# Shaping a nanobody against the SUI1 homolog of Aeropyrum pernix

The surface considered here, on the protein translation factor SUI1 homolog from Aeropyrum pernix, spans a short strand near the N-terminus, the loops flanking it, and a neighboring region of helices and loops. Hydrophobic and charged side chains are interspersed across it.

Target sequence: MMDESLCGGLPPEICEQLSVEEQIIKIRLEKRRFGREVTIIEGINEKEFNLKKLASTLKSRLATGGTAKNGRIELQGDHRHRVKKILVELGFPEENITIID

Starting nanobody (VHH, 124 residues): DVQLVESGGGLVQPGGSLRLSCAASGFTSSLEQMGWFRQAPGKEREFIGAILLDGGSTYYAVSEKGRFTISRDNSKNTLYLQMNSLRPEDTAVYYCAALREWISIRYERFYSYWGQGTLVTVSS

This is the structural model for those sequences.
């Protein structure tokens, strides 16, 4: 609620203290008007990772639109499982990635 | 594919300087980031710094505060590490690494291509 865009909802100060093995990446679905769906990726520390470039990579591989801002990546459509697969292929530890309904 | 070859290692006295080079060959146009890592005897490999090949932004490990500089030539096929004010604890094998999609700055698990390393020994 307070800062849902960063590090799985954790404050930035706490997120900065986590190692990559402690960081939790959350992938959730957000429903919008007219039945549209958006995949939301949270928990990636933008001091350690280039969220803009990661979003660009995801958009390209999924052939969809989206943006990176405020520590979050938003992608048009429900791509939760494909996003997890891509993140693992890129090097993120699978055990740290959680798909949320 | 991509091959990385480091050079420029050797013996240097404490307080000295050394410039390492990394020659990249193969399908280098797909690379977005290059970095330097090192591994001292008996220790895990650690991040030194990285450069984004688009735009030239550089990032450094906190412990290297101003002693090391990463640069590259105009062809963008050779990466340099300028090391100044060297100390005995800088003795290590230095590795050049690269990745296609610039996602991570310092975590070696995201780098796909690695050189074989060049040894730097800092001793009087």
């Amino acid at each position: 609620m307070m800062d849902e865009s960063l590090c799985g909802g954790l404050p930035p100060e706490i997120c900065e203290q986590l190692s990559v093995e402690e960081q939790i990446i959350k992938i959730r679905l957000e429903k919008r008007r007219f039945g549209r769906e958006v995949t939301i990726i949270e928990g990636i520390n933008e001091k350690e990772f280039n969220l803009k470039k990661l979003a660009s990579t995801l958009k390209s591989r999924l052939a969809t639109g989206g943006t990176a801002k405020n520590g979050r990546i938003e992608l048009q459509g429900d791509h939760r499982h494909r996003v997890k697969k891509i993140l693992v292929e890129l090097g993120f530890p699978e055990e740290n990635i959680t798909i949320i309904d | 594919d991509v091959q990385l070859v480091e050079s420029g290692g050797g013996l240097v006295q404490p307080g000295g300087s050394l410039r390492l080079s990394c020659a990249a060959s193969g399908f280098t146009s797909s690379l977005e980031q290059m970095g330097w890592f090192r591994q001292a005897p008996g220790k895990e490999r650690e991040f030194i710094g990285a450069i984004l090949l688009d735009g030239g932004s550089t990032y450094y490990a906190v412990s290297e505060k101003g002693r090391f500089t990463i640069s590259r030539d105009n062809s963008k096929n050779t990466l340099y590490l300028q090391m100044n004010s060297l100390r005995p604890e800088d003795t290590a094998v230095y590795y050049c690494a690269a990745l296609r999609e610039w996602i991570s700055i310092r975590y070696e698990r995201f780098y796909s291509y690695w050189g074989q390393g060049t040894l730097v020994t800092v001793s009087s």

All structures and outcomes described here are computed predictions, not experimental measurements. Residues are numbered sequentially along each chain, without an antibody numbering scheme. Each step mutates the best design so far, initially the starting nanobody, which cannot be placed reliably on the target.

## 1. Y107Q and R109E

For the binder carrying Y107Q and R109E, association with the target is predicted to be disfavored relative to the starting design. These CDR3 mutations replace an aromatic ring with an amide and reverse a positive charge. Neither design has a dependable pose, so contacts cannot explain the decline. Both mutations are dropped.

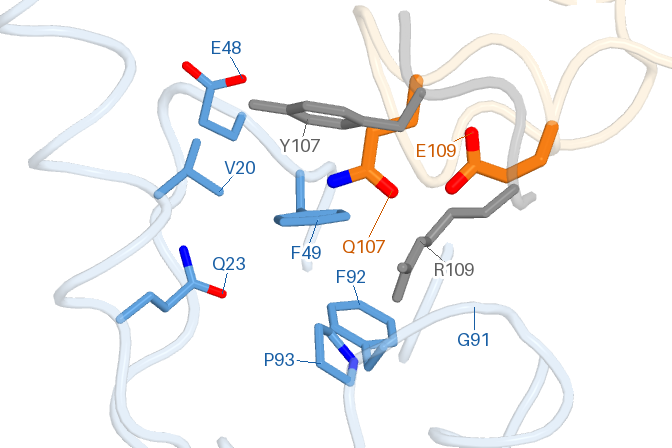
Binder mutations Y107Q and R109E, with old side chains in gray and new ones in orange, and target residues including E48, F49 and P93 in blue. Throughout, dashed lines are the polar contacts of just the one model drawn; only those that persist from model to model count as bonds in the text.

## 2. I105N

In terms of predicted binding, I105N is neither a gain nor a loss. A hydrophobic CDR3 side chain becomes a polar one of similar size, but the binder's placement remains uncertain, so this says little about what the position needs. I105 stays.

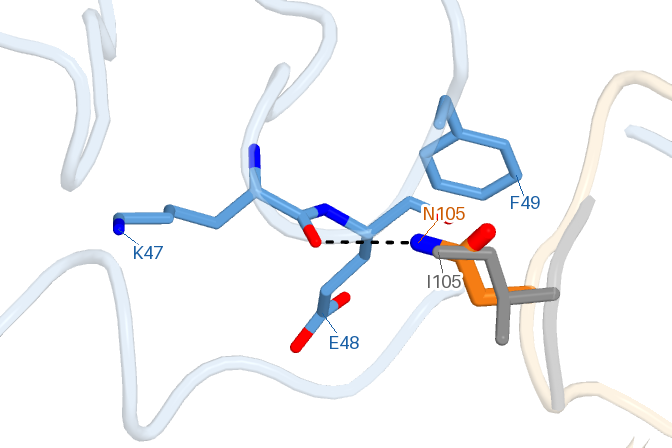
Binder mutation I105N with target K47, E48 and F49.

## 3. Y107Q and R109K

Carrying Y107Q and R109K, the binder forms a modelled interaction weaker than that of the starting design. Lysine preserves the positive charge at CDR3 position 109, so a decline does not require charge reversal. Suspicion falls on Y107Q, shared with step 1, although it is not tested alone and no reliable contacts are available. The pair is discarded.

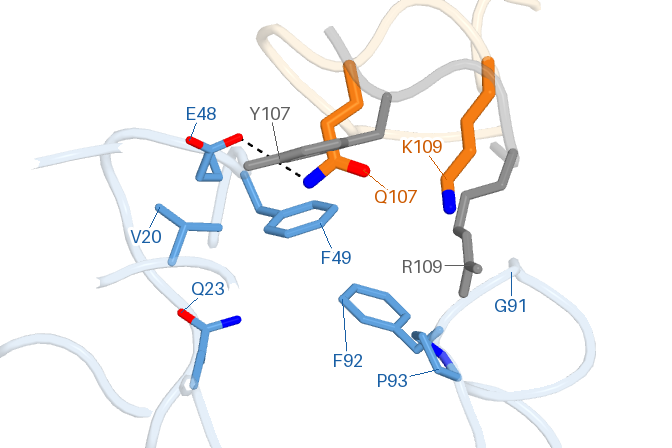
Binder mutations Y107Q and R109K with target residues including V20, F49 and P93.

## 4. E101M, R106K and R109W

The binder is altered by E101M, R106K and R109W, and its predicted grip on the target is loosened. In CDR3, two charged residues become hydrophobic and an arginine becomes lysine. With the pose still unresolved, no single mutation can be blamed, and none is kept.

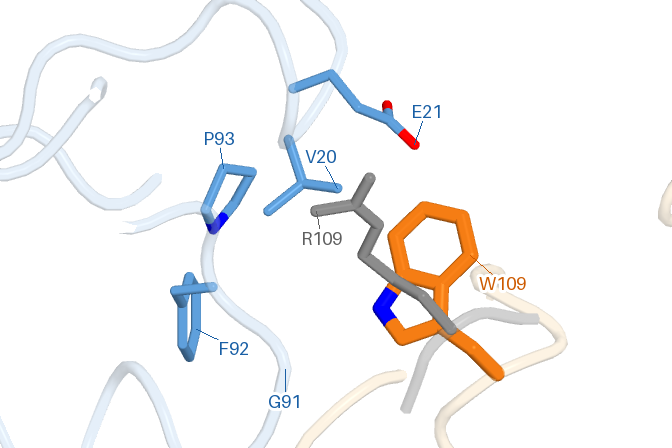
Binder mutation R109W with target V20, E21, G91, F92 and P93.

## 5. S104G

Grafting S104G onto the starting design loosens its computed grip. Glycine removes a hydroxyl-bearing side chain and frees the CDR3 backbone, but there is no trustworthy pose to show why this is unfavorable here. The starting nanobody remains the best design so far.

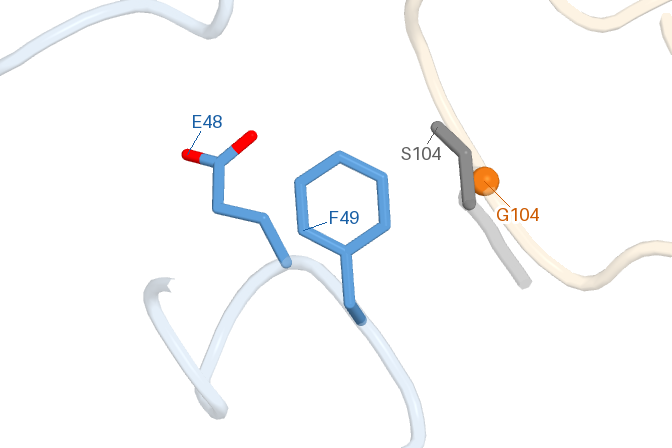
Binder mutation S104G with target E48 and F49.

## 6. I103F, S104G and R109G

For the binder carrying I103F, S104G and R109G, association is predicted to be strongly favored over the starting design. A well-defined pose now emerges. In CDR3, F103 rests against target K53, L54, T57 and L90, while its backbone hydrogen-bonds to that of target N50. The leucines and the aliphatic portion of the lysine offer a suitable surface for an aromatic ring.

Binder G104 only grazes target E48 and F49, as G109 does target L90 and G91. The glycines may give the loop room or flexibility to settle. Since S104G alone is unfavorable, its effect is presumably either outweighed or dependent on its neighbors. Credit belongs to the combination, and all three mutations are carried forward.

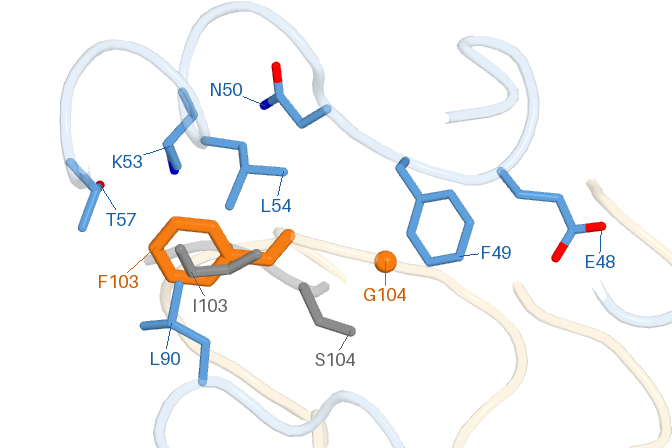
Binder mutations I103F and S104G with target residues including N50, K53, L54, T57 and L90.

## 7. S29D, E32D and E108I

In terms of predicted binding, S29D, E32D and E108I together are a large setback from the best design so far. The pose becomes uncertain again. Beforehand, E32 in CDR1 forms a salt bridge with target K53, which the shorter aspartate may fail to reach. Binder S29 (CDR1) and E108 (CDR3) have no persistent target contacts, but changing them could disturb loop shape. None of these mutations is retained.

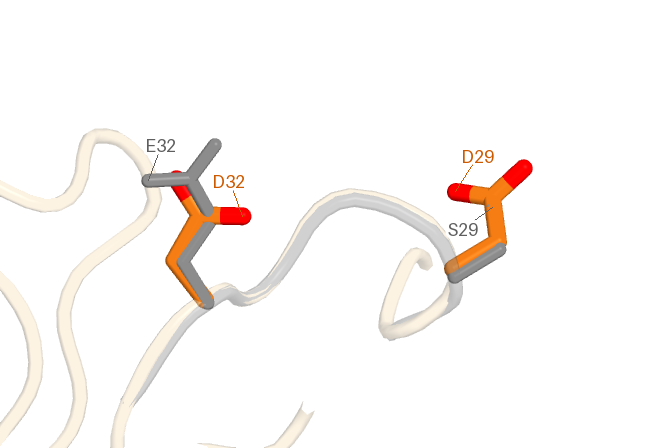
Binder mutations E32D and S29D, with the old binder laid onto the new pose and no target residue close enough to draw.

## 8. F103I and E108A

Carrying F103I and E108A, the binder is expected to interact far more weakly than the best design so far. It also loses its defined placement. The smaller, branched isoleucine probably cannot cover target K53, L54, T57 and L90 as the ring does. However, binder E108 is replaced both here and in step 7, so an indirect role for it remains possible. Both mutations are rejected.

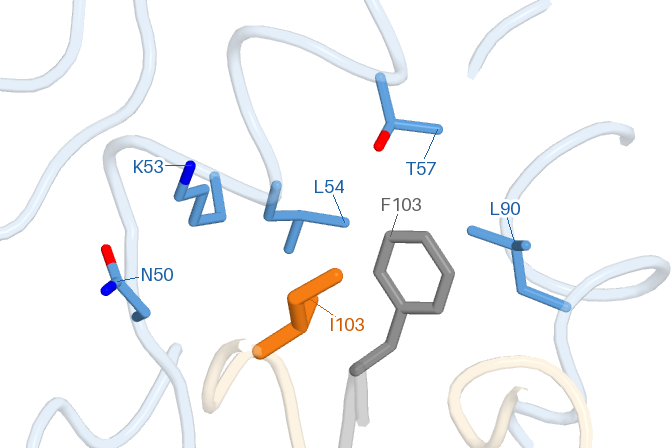
Binder mutation F103I with target N50, K53, L54, T57 and L90.

## 9. R100L

The binder is altered by R100L, which loosens its modelled grip. Neither residue at this CDR3 position engages the target consistently, yet binder W102 loses its backbone hydrogen bond to target N50, and F103 loses contact with target T57. The arginine may therefore support the loop conformation that presents these residues. R100 is kept.

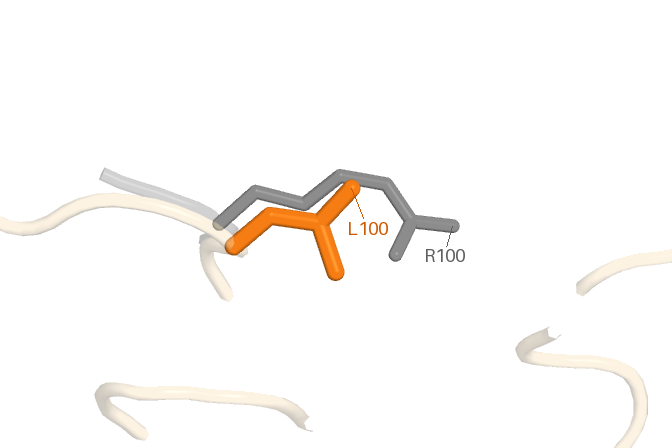
Binder mutation R100L, with no target residue near enough to be shown.

## 10. F103Q

Introducing F103Q into the best design so far greatly loosens its predicted grip. Glutamine lies against target F49, giving up the K53, L54, T57 and L90 patch and the backbone bond to N50. The salt bridge from binder E32 to target K53 and the hydrogen bonds from binder T58 to target I14 also disappear.

New bonds from binder S57 and Y60 to the target backbone, at I14 and L6 respectively, evidently do not compensate. This single mutation isolates the importance of F103, which stays, and suggests that a polar amide suits the patch poorly.

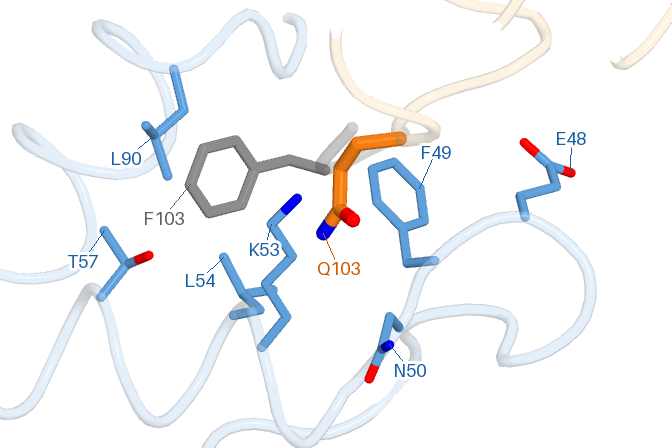
Binder mutation F103Q with target residues including F49, N50, K53, L54 and L90.

## 11. R106L

For the binder carrying R106L, computed association is strongly disfavored relative to the best design so far. The CDR3 arginine lies along target L18, hydrogen-bonds to the backbone of S19 and forms a salt bridge with E48. Leucine can supply neither polar interaction and instead meets target V20, E21 and E22 in a shifted pose.

Binder F47 moves from target L18 to V20, binder T58 trades its bonds to target I14 for a new one to E16, and binder R19 bonds to target S5. R106 thus appears to hold the interface in register, and it is retained.

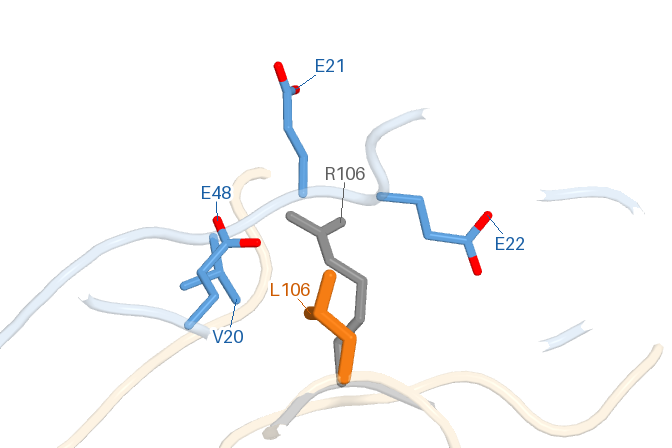
Binder mutation R106L with target V20, E21, E22 and E48, the old binder being laid onto the new pose.

## 12. Q33L and S112D

In terms of predicted binding, Q33L with S112D is a slight improvement over the best design so far. Neither position, in CDR1 and CDR3 respectively, has lasting contact with the target before or after, and binder V62 loses its packing against target S19. The contacts do not explain the gain. Both mutations are carried forward.

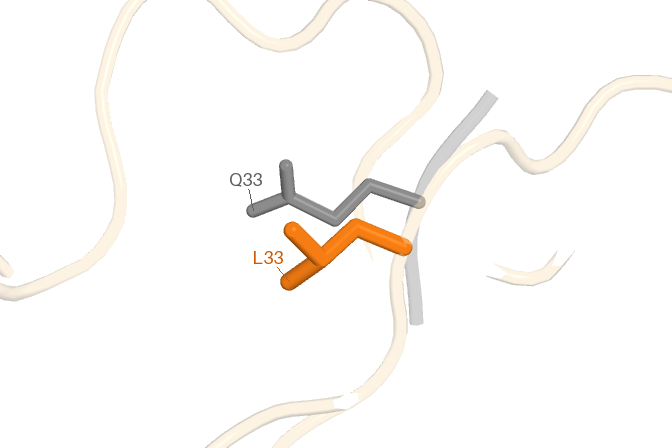
Binder mutation Q33L, with no target residue within drawing distance.

## 13. Y59W

Carrying Y59W, the binder forms a slightly stronger modelled interaction than the best design so far. This CDR2 tryptophan preserves the tyrosine's packing against target E16 and L18 and adds a hydrogen bond to the backbone of target K47, plausibly because the indole NH is better placed than the hydroxyl.

Elsewhere, binder I105 gains contact with target L18, binder Y107 bonds to target E22, and binder V62 moves from target V20 to S19. These adjustments may share in the small benefit. Y59W is adopted.

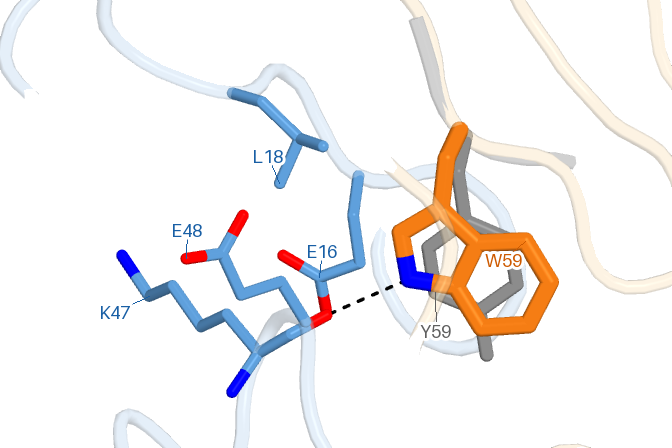
Binder mutation Y59W with target E16, L18, K47 and E48.

## 14. S57L

The binder is altered by S57L, and its predicted grip stays about as it was. Both serine and leucine at this CDR2 position rest against target I14. A salt bridge appears between binder E101 and target K53, while hydrogen bonds from binder T58 to target I14 and from binder Y107 to target E22 are lost. These changes may roughly cancel, and S57 remains.

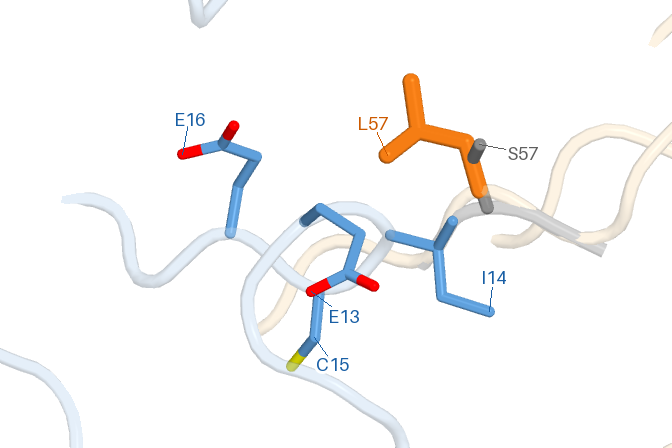
Binder mutation S57L with target E13, I14, C15 and E16.

## 15. E32R, E101Q and G109Q

Grafting E32R, E101Q and G109Q onto the best design so far sharply loosens its computed grip. No reliable pose survives. Arginine puts a positive charge where binder E32 paired with target K53, and E101Q neutralizes a residue that brushes the same lysine. G109Q adds bulk where the binder skims target L90 and G91. Repulsion and crowding are both plausible but cannot be separated, and the mutations are discarded.

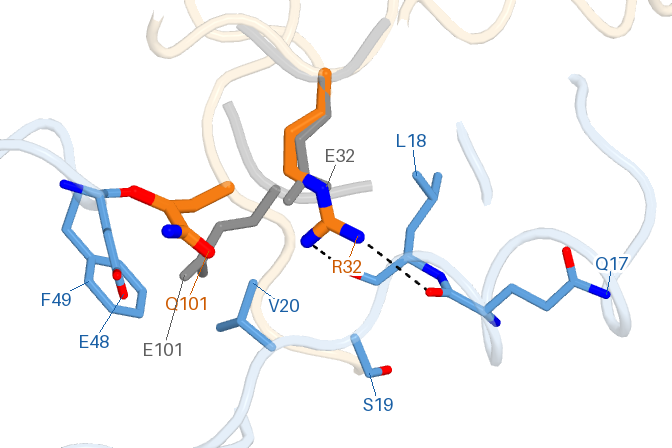
Binder mutations E32R and E101Q, with the old binder laid onto the new pose, beside target residues including L18, E48 and F49.

## What the target wants from a binder

The best design overall carries Q33L, Y59W, I103F, S104G, R109G and S112D. It has a confidently modelled interface and is predicted to bind far better than the starting nanobody.

Final sequence: DVQLVESGGGLVQPGGSLRLSCAASGFTSSLELMGWFRQAPGKEREFIGAILLDGGSTWYAVSEKGRFTISRDNSKNTLYLQMNSLRPEDTAVYYCAALREWFGIRYEGFYDYWGQGTLVTVSS

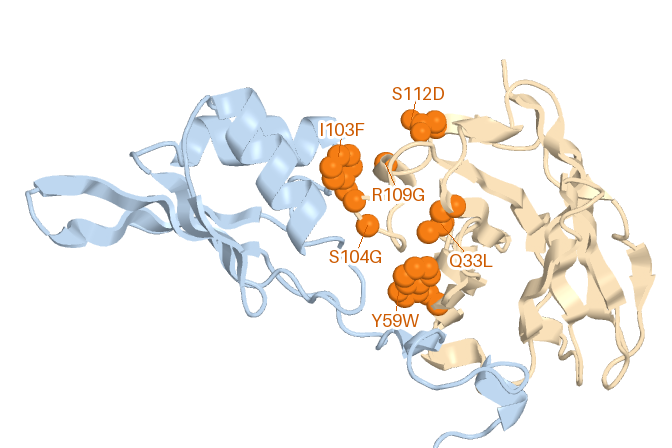
The whole final complex, with the target in pale blue, the binder in pale orange and side chains that differ from the start as orange spheres.

The predictions favor a binder that pairs with the target's short strand while covering the adjacent hydrophobic surface. Binder T58, Y60 and V62 make backbone hydrogen bonds along target I14, E16 and L18, supported by framework F47 against L18. Tryptophan is slightly preferred to tyrosine at binder position 59, whereas leucine at 57 brings no advantage.

In CDR3, the clearest preferences are for phenylalanine at 103, facing target K53, L54, T57 and L90, and arginine at 106, reaching target S19 and E48. The binder's aromatic W102, Y107 and F110 gather around target F49, though their individual contributions are untested. Glycines at binder positions 104 and 109, and glutamate at 32 opposite target K53, are favored on the evidence of combined mutations only.

The predictions argue against a polar amide at binder position 103 or leucine at 106 and, less directly, against isoleucine at 103, a shorter or positive side chain at 32, and bulk at 109. They also favor preserving binder R100 and possibly E108, since residues without steady target contact may still shape the loop that makes it.